One phenylalanine, on a helix of the target, lies at the heart of the site we are going to look at. The target is TsaE, a tRNA threonylcarbamoyladenosine biosynthesis protein from an unclassified Lysobacter, and the binder is a nanobody of 123 residues. Every structure and outcome here is computed rather than measured, so real binding may differ.

Here is the target: MDKFLPNPEATDAFAESLARTQQSPALIWLKGDLGAGKSAFSRAYLRTLGVTGAIKSPTYTLVELYALPDGRQAAHLDLYRLAGPDDVEFLGLPDRASLHIALIEWPEQGAIALGAPDLQIELSMQGEGRDARLTAMNPAAQAWLLRAESALAAL

And here is the starting nanobody: QVQLQESGGGLVQAGGSLRLSCTASGRTSGILRAGWFRQAPGKDREFVAAIDWDGDKTDNAGSVKGRFTISRDNAKNTVYLQMNSLKPEDTAVYYCAALENVGIVGRSIRRYWGQGTQVTVSS

Here is the predicted structure of the unmutated complex.
Amino acid sequence: MDKFLPNPEATDAFAESLARTQQSPALIWLKGDLGAGKSAFSRAYLRTLGVTGAIKSPTYTLVELYALPDGRQAAHLDLYRLAGPDDVEFLGLPDRASLHIALIEWPEQGAIALGAPDLQIELSMQGEGRDARLTAMNPAAQAWLLRAESALAAL
Amino acid sequence: QVQLQESGGGLVQAGGSLRLSCTASGRTSGILRAGWFRQAPGKDREFVAAIDWDGDKTDNAGSVKGRFTISRDNAKNTVYLQMNSLKPEDTAVYYCAALENVGIVGRSIRRYWGQGTQVTVSS
């Protein structure tokens, strides 16, 4: 699925539609260069799930964990500074049973050590906006993308 | 550079306890996490436990959850592994490890290892 996001508000709205239509625990790989909007997407996603207070960039901490209103957790990871997948294991990820969502920036650095993703989202700069390429990695994720697109179209 | 020194290994009977220590020296200001891995004879090195250097997050491998507790003493730059209810399967060389951020550009995370300490659990 390819989408054009003309401005930051469009990025936020798409992140919101995915968060509101998520039905099962998931891992999202966020690909793209610096400044492509991965962190903005992640913050909007977390806010939609009910995270309040400061949303800290994981650029230097590598992992940020957030408690959700339902008692589950959300994880936000930035793997840019890691050398490879062996270091990902050392980060000590949350128990998958309690984890609602993992938002993983720079997954090329070894996110496969965390398991296969459900969604892969590649953001690239296109003029003042962003091109988003979304790849569902399983049938449930494909259904999720369709629900999210329908929700966004309903406004 | 970070230098890591382990202590507290040894021989213990099954059901017993040991406490491992790992003291960090050198430039420790960049350490993000410290923890323990282990390697049994003929096995790959495996994660045991980790702790944030200046936060409260701790993590344990499933195989040691409820039996091992990781902690730190910031004043001594030391990380501890309290190992209770030891089993023969816990026999391994235990390695202290640390992740350090050495800069702000590129792949600035480095992992350091101690020399290892032998833990032997007799049945």

We number each chain sequentially, without an antibody scheme. That phenylalanine is target Phe90, and the binder surrounds it with Phe37, Phe47, Ala50, Ala97 and Leu99. The binder's third hypervariable loop, CDR3, also runs along target Arg81 and Leu82 and reaches the acidic pair Asp86 and Asp87.

We begin with L99F, I104L, R107Y and R111K together, all in CDR3, and the model expects binding to fall. Originally, Leu99 rests against target Asp87 and Phe90, Ile104 against target Tyr60, and the arginines make a hydrogen bond to target Gln109 and salt bridges to the acidic pair. The variant cannot be placed reliably, and we cannot single out a culprit. We keep the starting design.

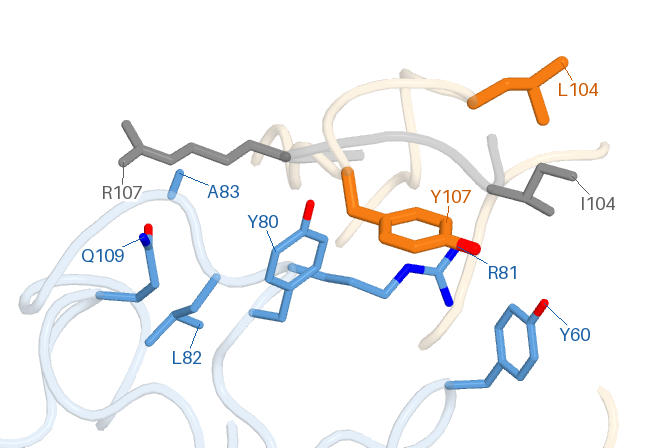
R107Y and I104L are shown near target Tyr60, Arg81, Leu82 and Gln109, with old side chains gray, new ones orange and target residues blue. Dashes in these pictures mark polar contacts in a single prediction; only those that persist from model to model count as bonds in the text.

For the A50F variant, in CDR2, predicted affinity falls relative to the starting design. Ala50 puts its methyl group against target Phe90. We have no dependable structure with the bigger side chain, but a second ring may simply crowd the first. Alanine stays.

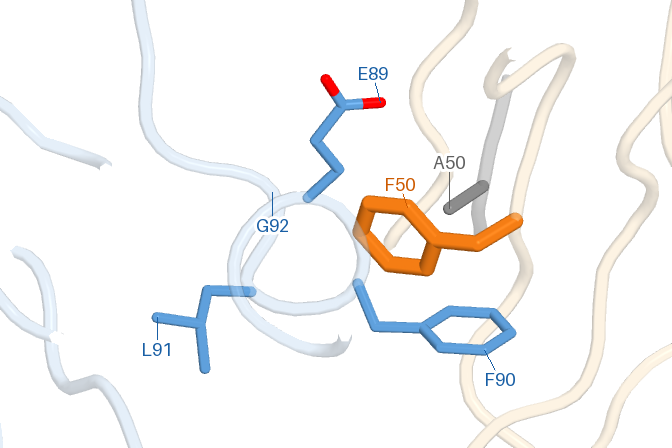
A50F is shown with target Glu89, Phe90, Leu91 and Gly92.

Next comes I109P, in CDR3, and the predicted outcome is a looser binder. Ile109 touches target Leu62, Arg81 and Leu82, and its backbone hydrogen-bonds to that of Arg81. Proline lacks an amide hydrogen and restricts the backbone, which could upset this pairing, though the variant's placement is uncertain. We leave it behind.

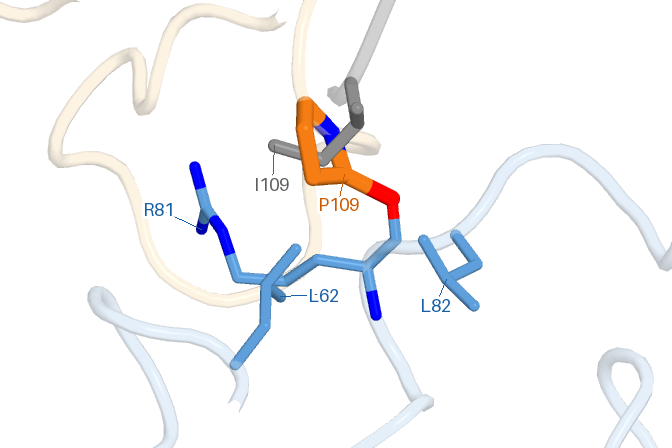
I109P is shown with target Leu62, Arg81 and Leu82.

A34G, in CDR1, probably makes no difference to binding, according to the model. Ala34 only grazes target Phe90, so there may be little to lose with its methyl group. The glycine variant gives no trustworthy arrangement, and we stay with the starting design.

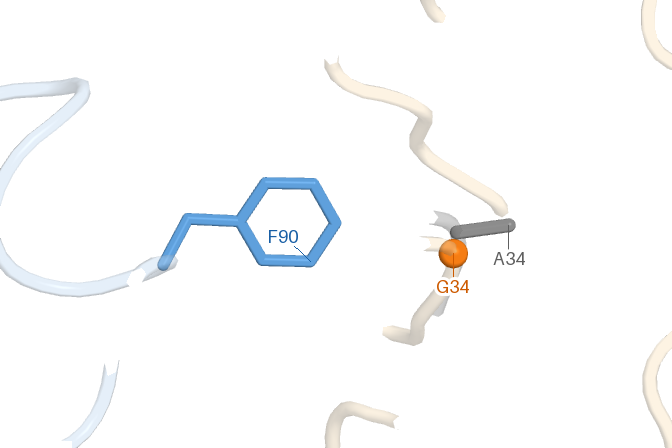
A34G is shown with target Phe90.

Modelling suggests that with I109L the binder loses affinity. Leucine is as large and as greasy as isoleucine, but branches one carbon farther out. Perhaps branching next to the backbone suits the stretch along target Arg81 and Leu82; without a reliable complex, that is an inference. We keep isoleucine.

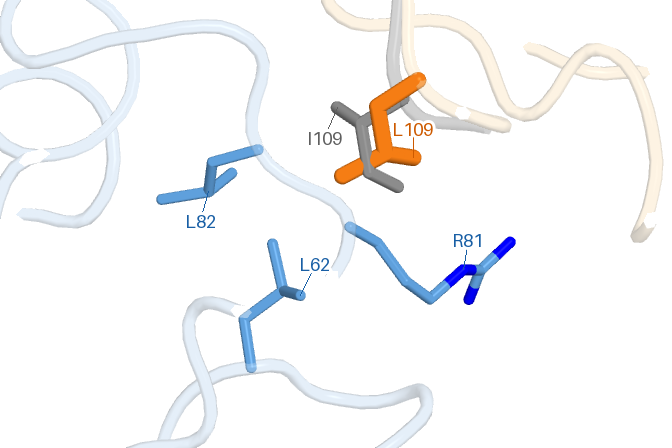
I109L is shown beside target Leu62, Arg81 and Leu82.

The short version for G35V, in CDR1: better predicted binding. Glycine scarcely reaches target Phe90, whereas valine presses against it, plausibly filling a gap with nonpolar surface. Binder Arg111 and Trp113 now meet that residue too, and binder Arg45 forms a salt bridge with target Glu89, while some packing on target Leu62, Leu65 and Leu91 goes. This becomes the best design so far.

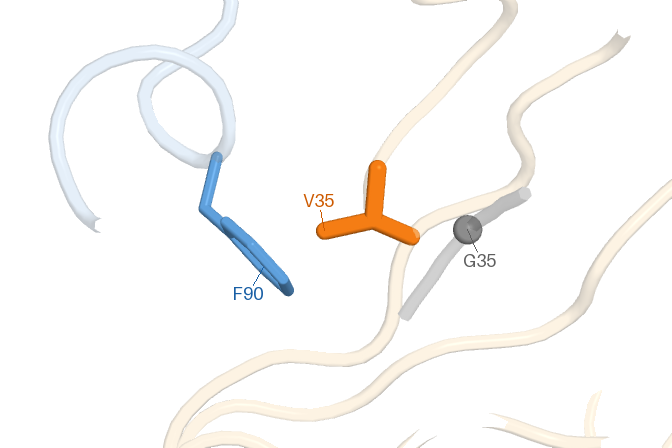
G35V is shown with target Phe90.

For N101Y, in CDR3, the model expects binding to fall sharply. Asn101 makes only glancing contact with target Arg81, and the tyrosine variant has no clear placement, so the contacts do not explain a loss this large. We set it aside.

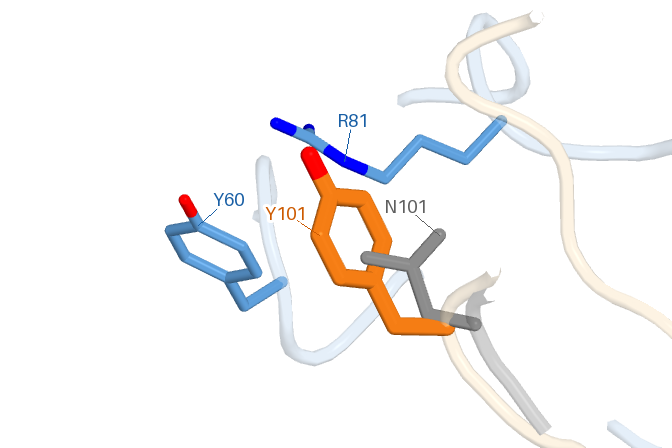
N101Y is shown with target Tyr60 and Arg81.

For the R107L variant, computed affinity drops far below that of the best design so far. At this point Arg107, in CDR3, lies against target Leu82 and Ala83. Leucine is shorter and uncharged, so reach or polarity may matter here, though there is no firm structure to check. Arginine remains.

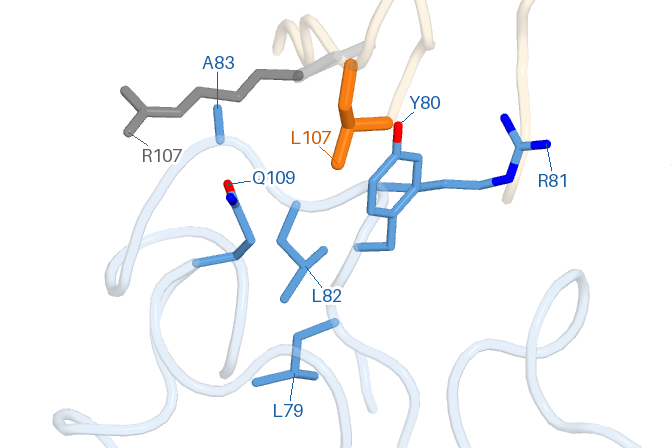
R107L is shown near target Tyr80, Arg81, Leu82, Ala83 and Gln109.

The next step is I109T, and the predicted outcome is a tighter binder. Threonine preserves the backbone pairing with target Arg81 and the packing against Arg81 and Leu82, and adds hydrogen bonds to target Asp87 and the backbone of Ala83. Nearby, binder Leu99 gains contact with Asp87, and binder Arg107 trades its packing on Leu82 for a backbone bond with target Tyr80. Unlike leucine or proline, threonine branches where isoleucine does, so it probably keeps the fit while offering a hydroxyl to polar neighbours. We carry it forward.

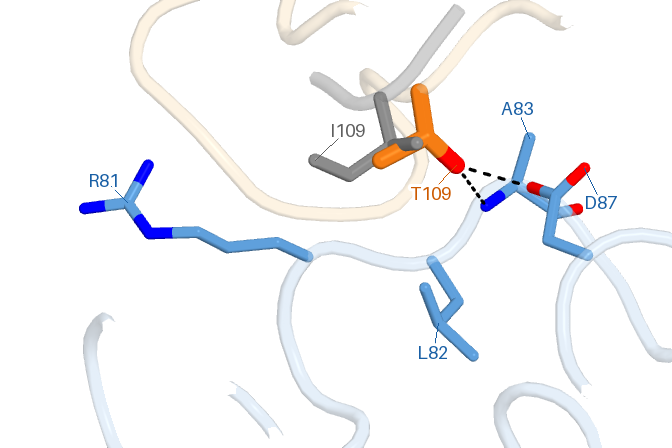
I109T is shown with target Arg81, Leu82, Ala83 and Asp87.

Now take A34M in CDR1 with N101Y, G106P and S108K in CDR3. Together, says the model, they probably improve binding. Tyr101 lies against target Tyr60 and Arg81 and hydrogen-bonds to the Tyr60 backbone. Lys108 gives up serine's backbone bond with Arg81, but leans on that residue and bonds to the backbone of target Tyr80, which binder Arg107 releases. Neither Met34 nor Pro106 holds a lasting contact.

Notice that N101Y alone was predicted to be very damaging in an earlier design. Its changed neighbours, including Thr109, may now help the loop present the ring, but we cannot divide up the credit. All four mutations join the best design so far.

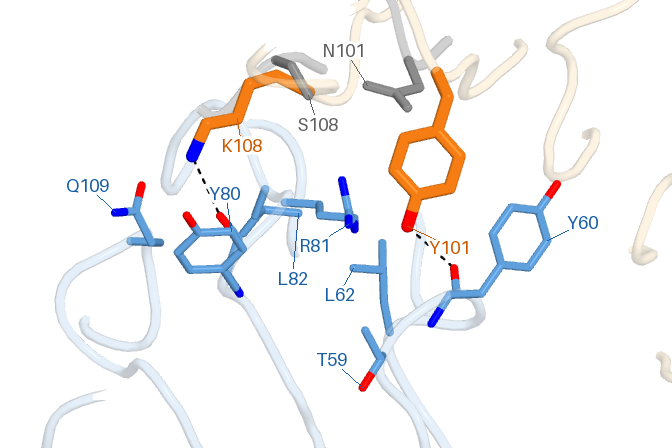
S108K and N101Y are shown near target Tyr60, Leu62, Tyr80 and Arg81.

Modelling suggests that with A97V, at the base of CDR3, the binder loses a great deal of affinity. Both alanine and valine touch target Phe90. Elsewhere, binder Lys108 picks up target Ala83, but binder Arg111 loses its salt bridge to target Asp86. The extra bulk may shift how the ring is seated, with effects farther along the interface. We keep alanine.

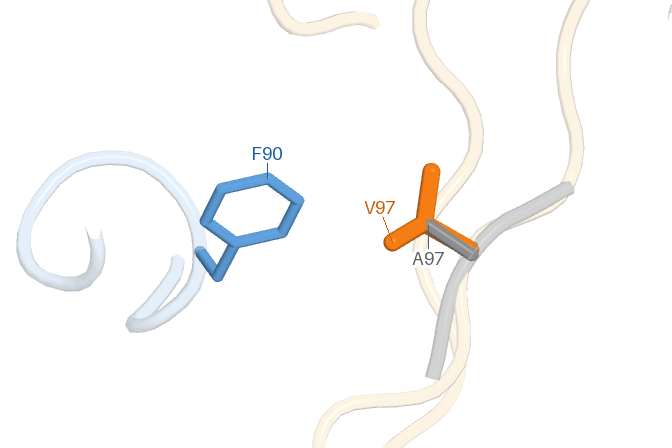
A97V is shown with target Phe90.

The short version for R33K, in CDR1: no change expected in binding. Arginine hydrogen-bonds to the backbone of target Leu91, while lysine simply rests against that residue. Both are long and positive, and the exchange seems even, so Arg33 stays.

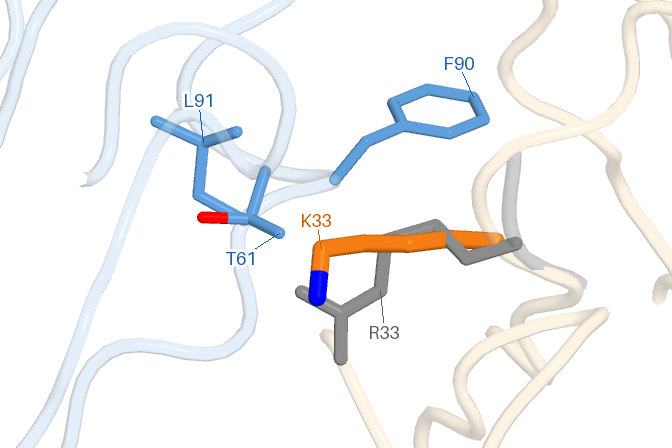
R33K is shown with target Thr61, Phe90 and Leu91.

For V35G, which restores the original glycine, the model expects binding to fall. Position 35 again hardly reaches target Phe90, and binder Arg45 loses its salt bridge to target Glu89. Binder Arg33 and Ala50 come into contact with Phe90, apparently without making up the difference. We have now seen valine favored in both directions, and we retain it.

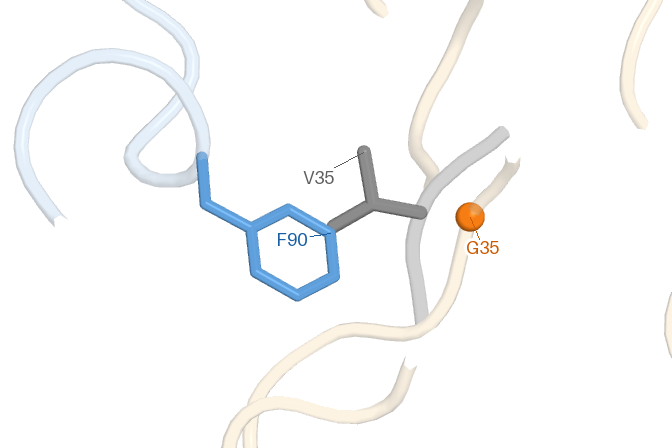
V35G is shown with target Phe90.

For the K57R variant, in CDR2, predicted affinity rises above that of the best design so far. Lys57 has no persistent contact by this stage, whereas arginine lies against target Leu65 and hydrogen-bonds to the backbone of target Leu91, as binder Arg33 gives up its own bond there. The charge is unchanged, so the gain plausibly comes from arginine's longer reach and broad guanidinium group. We adopt it.

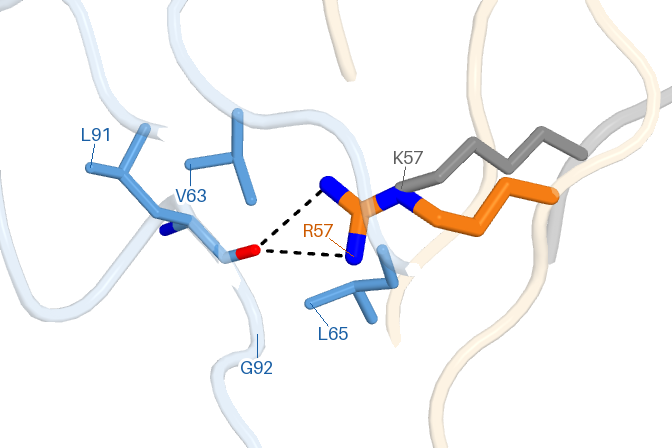
K57R is shown with target Val63, Leu65, Leu91 and Gly92.

The next step combines V35G, D56G, Y101N and K108G, and the predicted outcome is a much looser binder. Asn101 and Gly108 both hydrogen-bond to target Arg81, but these positions lose their packing on target Tyr60 and Arg81. Binder positions 35 and 113 loosen around target Phe90, and the bridge from binder Arg45 to target Glu89 goes again. Position 56, in CDR2, has no stable contact either way. Lost packing and the flexibility of added glycines could both contribute. We take none of these mutations.

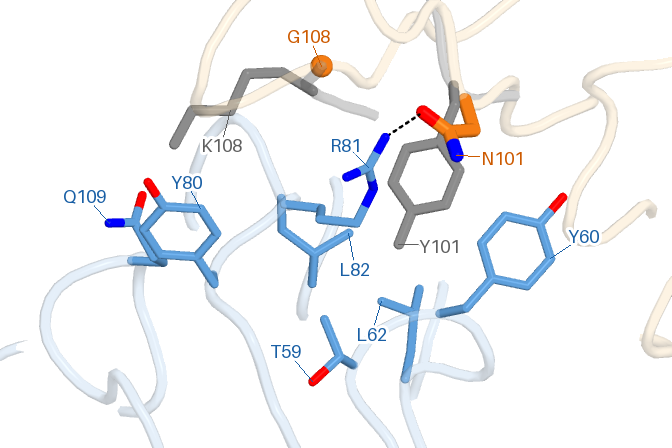
Y101N and K108G are shown near target Tyr60, Leu62, Tyr80 and Arg81.

L32I, in CDR1, probably leaves binding unchanged, going by the prediction. Leucine sits against target Leu62, which isoleucine only brushes. Binder Arg57 gains contact with target Val63, while binder Arg33 loses its packing on target Leu91. These shifts may cancel, and we keep leucine.

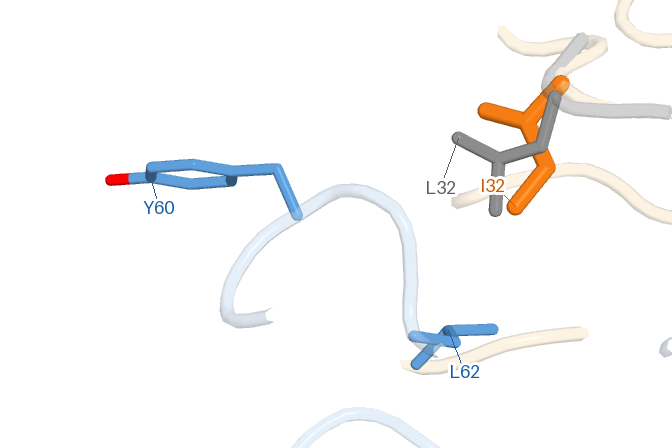
L32I is shown with target Tyr60 and Leu62.

Modelling suggests that with L99R, in CDR3, the binder loses much of its affinity. Leu99 nestles against target Asp87 and Phe90. You might expect arginine to pair with the aspartate, but no convincing complex emerges. A long, charged side chain probably fits poorly in the close packing beside the ring. Leucine stays.

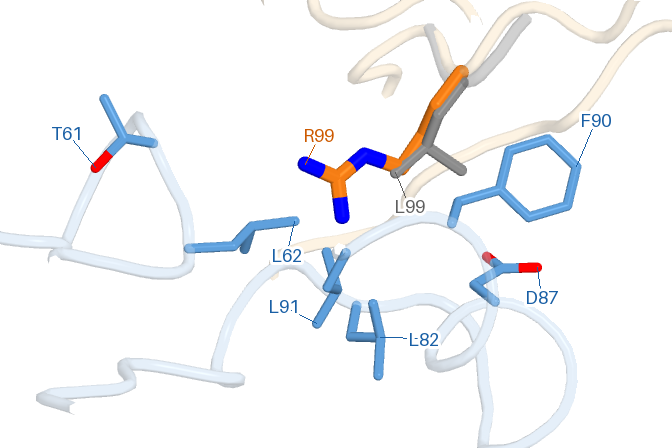
L99R, laid onto the earlier design's pose, is shown near target Leu62, Leu82, Asp87 and Phe90.

That leaves the design we reached with K57R as the overall best. It carries A34M, G35V, K57R, N101Y, G106P, S108K and I109T, is predicted to bind far better than the start, and has a confidently modelled interface.

Here is its sequence: QVQLQESGGGLVQAGGSLRLSCTASGRTSGILRMVWFRQAPGKDREFVAAIDWDGDRTDNAGSVKGRFTISRDNAKNTVYLQMNSLKPEDTAVYYCAALEYVGIVPRKTRRYWGQGTQVTVSS

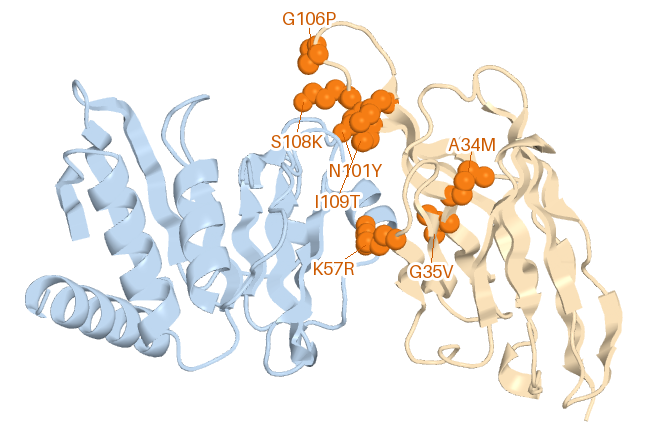
The whole final complex is shown with the target pale blue, the binder pale orange and the side chains that differ from the start as orange spheres.

So what does this target want from a binder? The predictions favor a closely fitted, nonpolar pocket for target Phe90, built from binder Val35, Phe37, Ala97, Leu99 and Trp113. Size has to be judged position by position: valine is preferred to glycine at 35, but alanine to valine at 97 and to phenylalanine at 50. Positive charge is favored around the rim, where binder Arg45 meets target Glu89, Arg111 meets target Asp86 and Asp87, and Arg57 reaches target Leu65 and the Leu91 backbone.

Along the target loop from Tyr80 to Ala83, the predictions favor hydrogen bonds to the backbone supported by packing. That means threonine at binder position 109, with its early branch and its hydroxyl, and Tyr101 and Lys108, which are supported only as part of a combination. Binder positions 32 and 33 tolerate the conservative swaps tried. What the predictions advise against is proline or leucine at 109, leucine in place of Arg107, arginine at 99, and either hollowing out or overfilling the pocket that holds target Phe90.